A binder for this site on a PilZ domain-containing protein from an unclassified Polynucleobacter faced a mixed chemical problem. The strands and their adjoining loops presented nonpolar side chains to be covered, interspersed with polar groups that would need new partners once water was displaced.

The target sequence was: MVKSNPLRKSPTPRDRSPRVKATFPVHAKGGAKGMTQDISATGMFLELDANHKPGSIISFWVELDTPGAKMKLVCEAEVVRVEQADGKIKLGTKIINQELQAITE

The starting design, a helical minibinder of 72 residues, was: NPYQERIRANLRLITDRLETVIEETRGKDPKARRTYVIILSGAIENQLRKAEDPGAKRRLEARFERLMREAQ

Folding the sequences together gives this model.
């Protein structure tokens, strides 16, 4: 059996947003908690203990471990993929809105 | 609008702080530096999508492109 794989896709601009593996705490609206798995300028892959459908909008913030002053990244994102692995729910998201904010102690 | 001015001032302070972290990690912690560069680039891209002033757009575009180059 021959698998012809394409190939070749025409050049796409999808590599404009480098990704980094990074695990930061996530707090979702409604109280669910989790961790990021990787981050780009326009997307995040999250692990959350909450059920979501592709197409739904989630609101959450990410705690950043910056020296000196705590920051958070407050996000609205569209769920574009839902994966279950190891009994956990992972969400691929496309960020709609994100704002850096300081956390005052 | 004083509310908008205070919001812009706070955003400048936050992005300046993150740029300082990026500079302080240069050559010492490249994974953390790259992570913070990517986070800042996302915040800048978000501002770019909302900007309406052409001068502000060009400044944000240039800043975003520099950050994307640094994220490699």
């Amino acid at each position: 059996m021959v698998k012809s794989n394409p190939l070749r896709k025409s050049p796409t601009p999808r590599d404009r947003s480098p990704r980094v593996k990074a695990t930061f705490p996530v707090h979702a609206k409604g109280g669910a908690k989790g961790m990021t798995q990787d981050i780009s300028a326009t997307g995040m892959f999250l692990e959350l203990d909450a059920n979501h459908k592709p197409g739904s909008i989630i609101s959450f913030w990410v705690e950043l471990d910056t020296p000196g002053a705590k920051m958070k990244l407050v996000c609205e994102a569209e769920v574009v993929r839902v994966e279950q692995a190891d009994g956990k729910i992972k969400l691929g998201t496309k960020i709609i809105n994100q704002e850096l904010q300081a956390i005052t102690e | 609008n004083p509310y908008q001015e205070r919001i812009r001032a706070n955003l400048r302070l936050i992005t300046d702080r993150l740029e300082t972290v990026i500079e302080e990690t240069r050559g010492k912690d490249p994974k953390a530096r790259r992570t913070y560069v990517i986070i800042l680039s996302g915040a800048i891209e978000n501002q770019l999508r909302k900007a309406e002033d052409p001068g502000a757009k060009r400044r944000l575009e240039a800043r975003f492109e520099r950050l994307m180059r640094e994220a490699q």

All structures and outcomes here were predicted computationally, and none was checked by experiment.

At the outset, binder helix 2 laid T35, I38 and I39 across a surface that included target V20, F24 and L64, while binder G42, N46, R49 and K50 hydrogen-bonded along the target strand from I96 to Q98. Helix 1 met target P67, M71 and L100 through A102, and helix 3 reached target P18. Each mutant was built on, and compared with, the best design up to that point, which I call the working design.

I14V/K50H left the binder's predicted hold on the target about as it was. In helix 1, the shorter valine still reached target L100, Q101 and A102, and in helix 2 histidine took over the lysine's hydrogen bond to target N97. Each replacement apparently did the old job, and neither was kept.

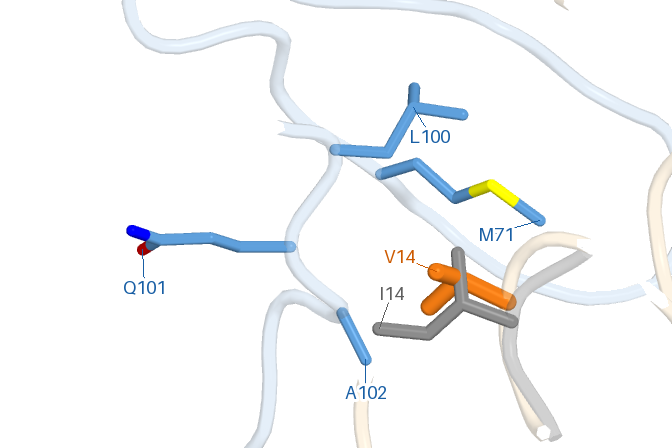
I14V beside target M71, L100, Q101 and A102, with the old side chain in gray, the new one in orange and target residues in blue. Here and below, any dashes link polar atoms that lie close in one sampled model; the discussion ignores those that don't recur across predictions.

When E45H/N46L was introduced, we saw far looser predicted binding. Binder E45 had only grazed target T42, but N46 had hydrogen-bonded to target N97 and the backbone of Q98. Leucine's side chain cannot make those bonds, which made it the likelier culprit, although the mutant could not be placed reliably enough to read its contacts. It was discarded.

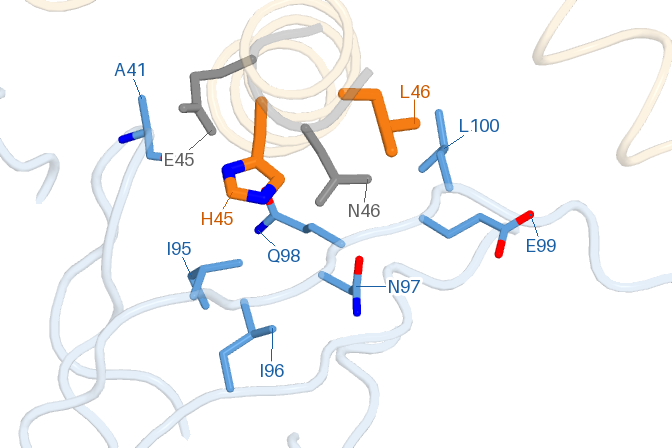
N46L and E45H with target A41 and the stretch from I95 to L100.

The model estimated that I14M/R34W made no real difference to binding. Methionine kept the contacts of binder I14 and added target M71. In helix 2, tryptophan exchanged the arginine's hydrogen bond to the backbone of target R19 for contact with P18 and V20, while binder A71 left P18. Gains and losses may have cancelled, and the working design stood.

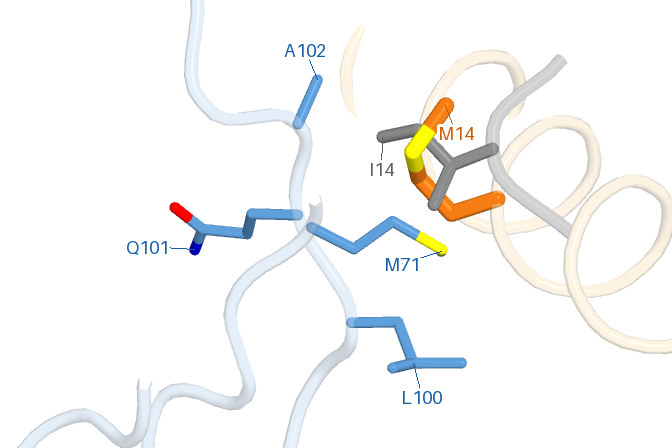
I14M beside target M71, L100, Q101 and A102.

The complex bearing T35I/I38Y was predicted to be far looser than that of the working design. Isoleucine added target A22 to the threonine's contacts, and tyrosine reached target S17 and A41 and bonded to the backbone of P18. However, the binder shifted, separating its I39 from target F24 and breaking the bond between its G42 backbone and target Q98. The extra bulk probably unseated helix 2, and the pair was rejected.

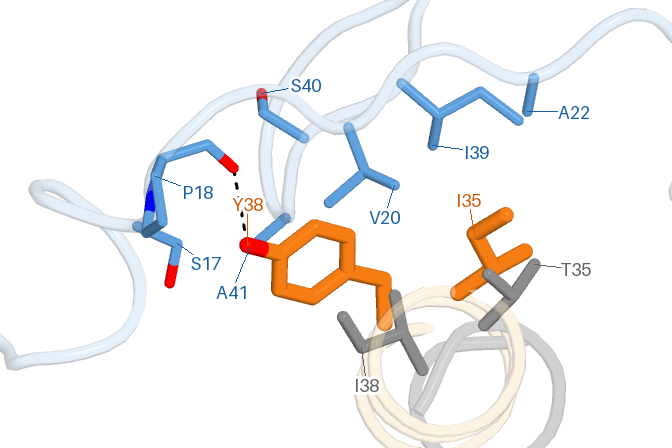
I38Y and T35I among target S17, P18, V20, A22 and I39 to A41.

The I14A/E24K mutant was a keeper, predicted to bind better, and became the working design. Alanine still touched target L100, Q101 and A102. Binder L11 now reached L100 too, and binder N10 settled against target A102 and bonded to its backbone. Position 24 had no persistent contact as either glutamate or lysine. The smaller side chain plausibly let helix 1 lie closer, though the charge reversal could also have contributed.

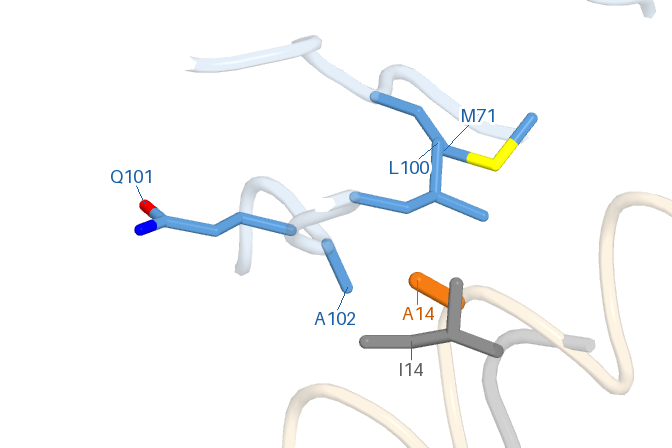
I14A facing target M71 and L100 to A102.

N10Q/F64H left the modelled hold looser, and was set aside. Glutamine, only a methylene longer than asparagine, lost the contacts with target Q101 and A102, backbone bond included. In helix 3, histidine gave up the phenylalanine's contact with target P13, and binder M68 came off target P18. Either replacement could have been responsible.

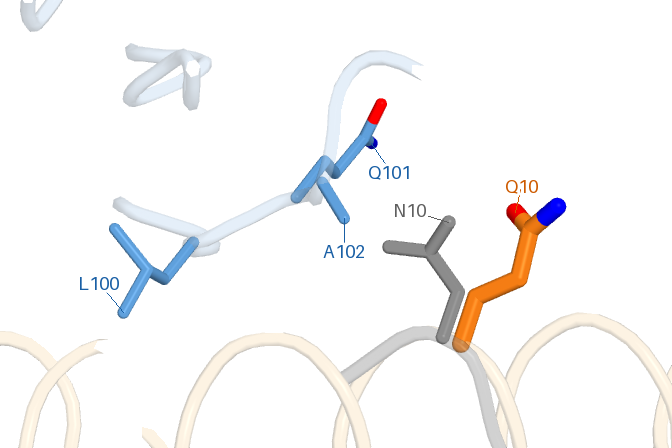
N10Q near target L100, Q101 and A102.

With N10Q/A14V in place, the calculation showed looser binding. Glutamine again disengaged from target Q101 and A102. Valine retained the alanine's partners, but binder L11 left target L100 and binder L13 left target A102. This suggested that the longer side chains disturbed the close fit of helix 1, and N10 and A14 stayed.

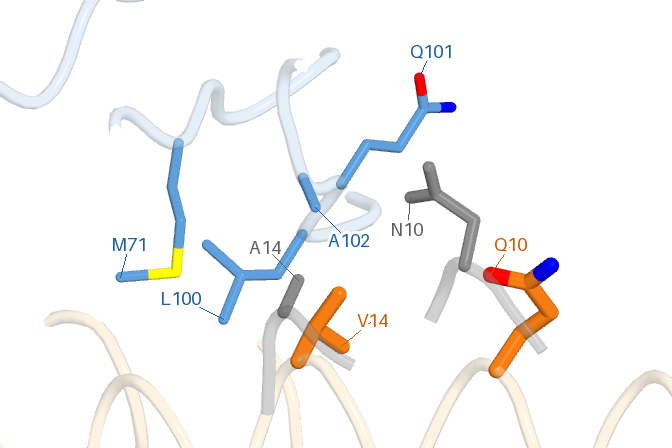
A14V and N10Q opposite target M71 and L100 to A102.

By the model's estimate, Y36F/A51V boosted binding, and both replacements entered the working design. In helix 2, tyrosine had by then been touching only target T66, whereas phenylalanine lay against F24, D65, T66 and P67. The binder shifted, so that its N10 moved from target A102 to a hydrogen bond with E99, and its R6 formed a salt bridge with the same glutamate. The less polar ring may have suited this partly nonpolar surface. Loop position 51 made no lasting contact before or after, but an indirect effect of valine could not be excluded.

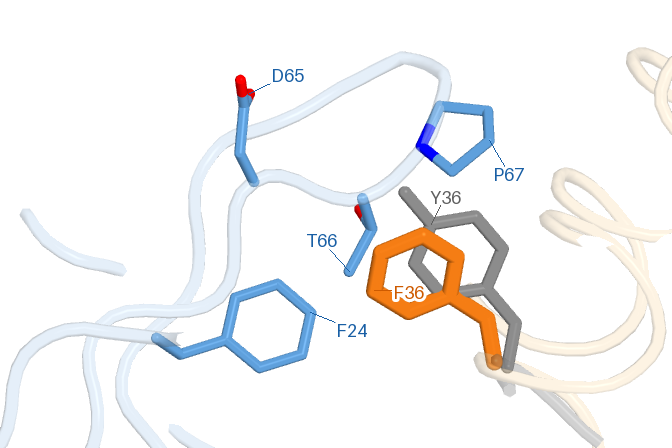
Y36F with target F24, D65, T66 and P67.

The complex carrying I39F/N46H was likely looser, according to the prediction, so it went no further. Phenylalanine kept the isoleucine's contacts and extended to target M44, V62 and L73, but histidine lost the asparagine's bond to the backbone of target Q98. Binder V21 and K24 also parted from target P67 and G68. The added nonpolar contact either failed to repay the lost bond or itself displaced the binder.

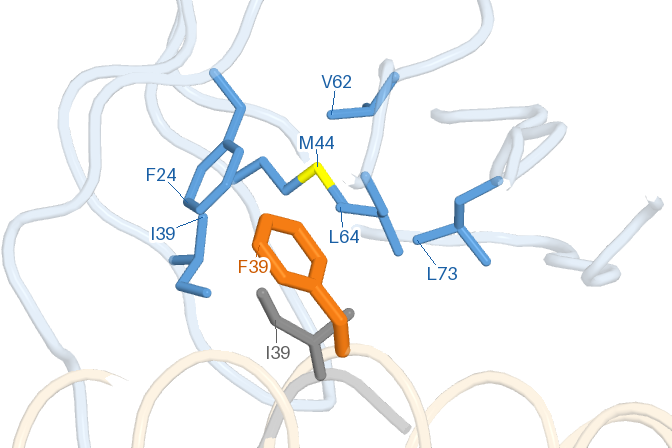
Binder I39F among target F24, I39, M44, V62, L64 and L73.

The F36I/N46M mutant was one to drop, as it was expected to bind worse. Of the ring's partners, isoleucine retained only target T66. Methionine stretched along target I95 to Q98 without the asparagine's bonds to the backbone of I96 and Q98. Both the reduced coverage and the missing bonds probably mattered.

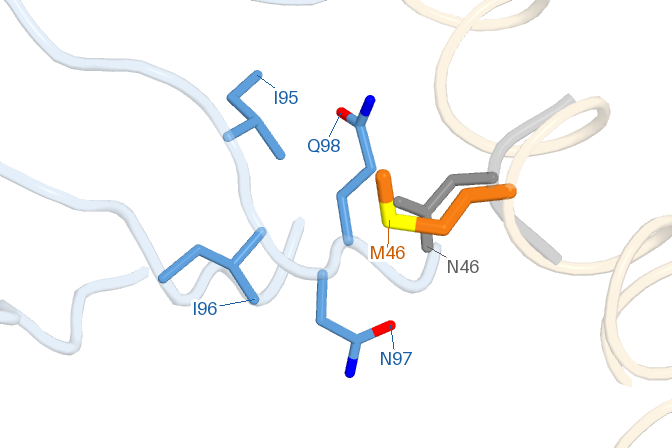
N46M alongside target I95 to Q98.

R17V/F36G loosened the binder's computed hold and was not kept. In helix 1, valine stayed on target L100 and traded the arginine's contact with A69 for M71. Glycine preserved none of the ring's contacts with target F24 and D65 to P67. That vacancy, along with glycine's tendency to destabilize helices, seemed the likelier cause.

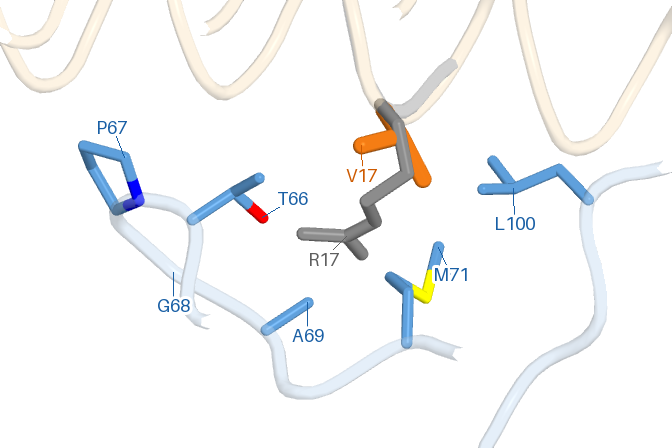
R17V near target T66 to A69, M71 and L100.

On introducing L40I/K50Y, we saw essentially steady predicted binding. Both lay in helix 2, where isoleucine met target L100 as leucine had, and tyrosine maintained the hydrogen bond to target N97, although binder Q47 lost its own bond to that residue. As with histidine earlier, position 50 seemed to accept another hydrogen-bonding side chain. The working design was unchanged.

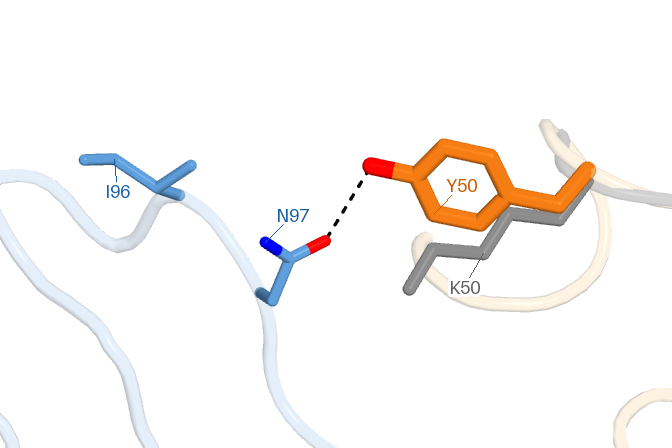
K50Y beside target I96 and N97.

The model estimated that E45M/N46M greatly diminished binding, and the pair was dropped. Binder E45 had merely brushed target A41, and its replacement rested on T42. Methionine at 46 stayed against the target strand but again forfeited the backbone bonds. The binder shifted, and its R6 and N10 lost target E99. This strengthened the inference that the strand's backbone needed a polar partner, though N46 was never replaced alone.

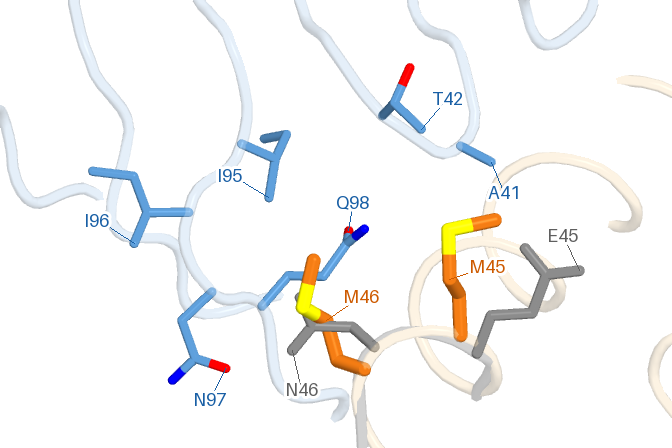
N46M and E45M with target A41, T42 and I95 to Q98.

The modelled complex with L13G/K31R was likely no tighter or looser than that of the working design, which was retained. Glycine surrendered the leucine's contacts with target M71 and Q101, while nearby binder N10 gained a bond to the backbone of target L100. In helix 2, arginine just skimmed target K21, where lysine had made no stable contact. The leucine's contacts appeared either dispensable or compensated.

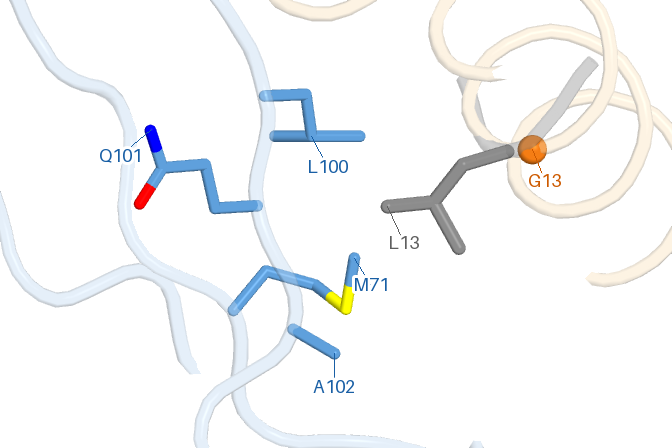
L13G opposite target M71 and L100 to A102.

The R34L/I38L mutant was a discard, predicted to bind far worse. Leucine at 34 touched target V20 as arginine had, and leucine at 38 kept target P18 and V20 but lost S40. The binder also shifted, pulling its R6 and N10 off target E99. The local changes hardly explained so large an effect, though altered branching at 38 may have changed how the helix sat.

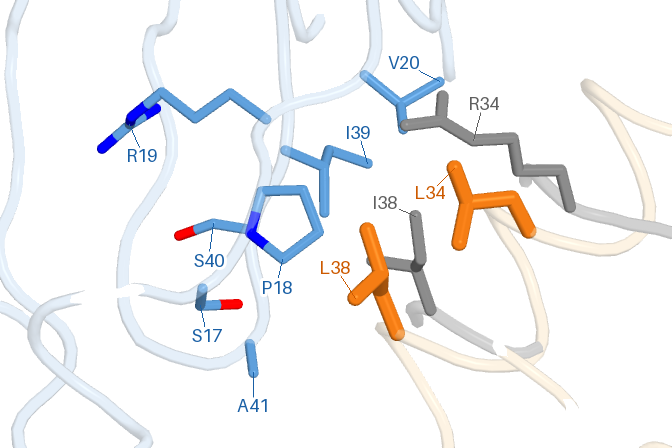
I38L and R34L beside target S17 to V20 and I39 to A41.

F36Y/G42S left the predicted hold looser and was not adopted. Tyrosine preserved the phenylalanine's contacts and added a bond to the backbone of target D65. Binder G42 had bonded through its backbone to target Q98; serine also bonded to Q98, and both touched target A41 and bonded to its backbone. These contacts did not explain the loss. Crowding at 42, or the cost of stripping water from the hydroxyls, was a possibility.

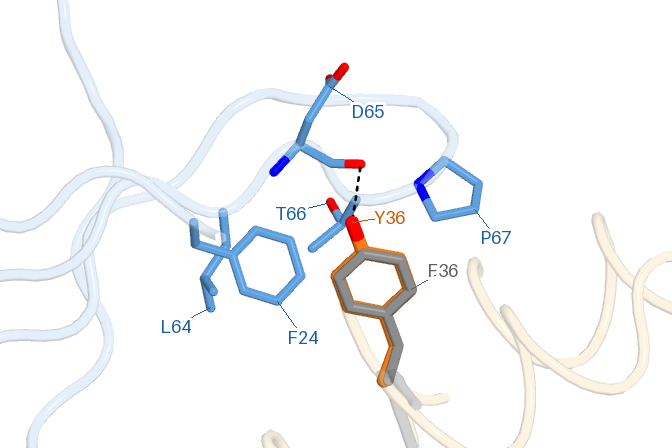
F36Y with target F24 and L64 to P67.

When L13Y/A14F went in, the prediction was much looser binding, and it was rejected. Tyrosine kept target M71 and exchanged Q101 for A102, while phenylalanine, like alanine, touched only target L100. Binder N10 no longer rested against target E99, binder V21 left target P67, and the backbone bond to target Q98 passed from binder G42 to A43. The rings may have wedged helix 1 away from the target.

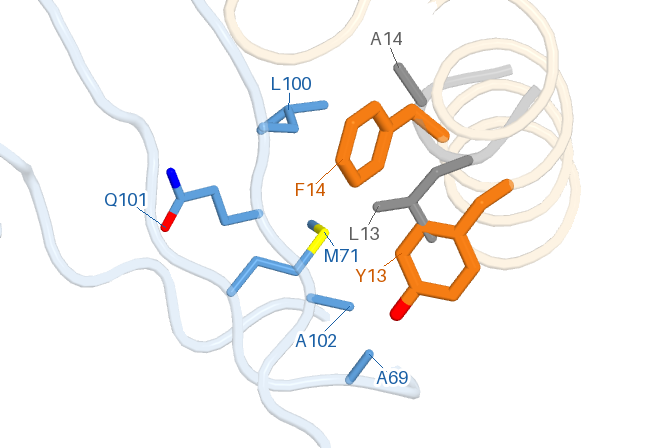
L13Y and A14F near target A69, M71 and L100 to A102.

The best design overall carried I14A/E24K/Y36F/A51V. It was predicted to bind far better than the starting design, with a confidently modelled interface.

Its sequence was: NPYQERIRANLRLATDRLETVIEKTRGKDPKARRTFVIILSGAIENQLRKVEDPGAKRRLEARFERLMREAQ

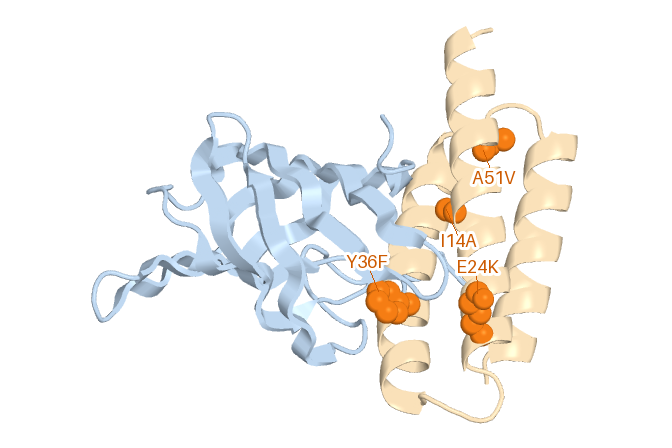
The final complex, with the target in pale blue, the binder in pale orange and the side chains changed by I14A/E24K/Y36F/A51V as orange spheres.

Because replacements came in pairs, the preferences at single positions remained inferences. On binder helix 2, the predictions favored phenylalanine at 36 against target F24 and D65 to P67, and the compact, branched T35, I38 and I39 over the surface around target V20 and F24. They also favored glycine at 42 and asparagine at 46 for hydrogen bonding along target I96 to Q98; every mutant that replaced that asparagine was predicted to bind worse. On binder helix 1, they favored alanine at 14 against target L100, with R6 and N10 as polar partners for target E99.

There was some latitude at binder positions 31 and 40, and at 50 among hydrogen-bonding side chains. The changes to avoid, on these predictions, were aromatic bulk at binder positions 14, 38 or 39, leucine at 38, a longer amide at 10, loss of the ring at 36, and trading the hydrogen bonds at 46 for nonpolar contact.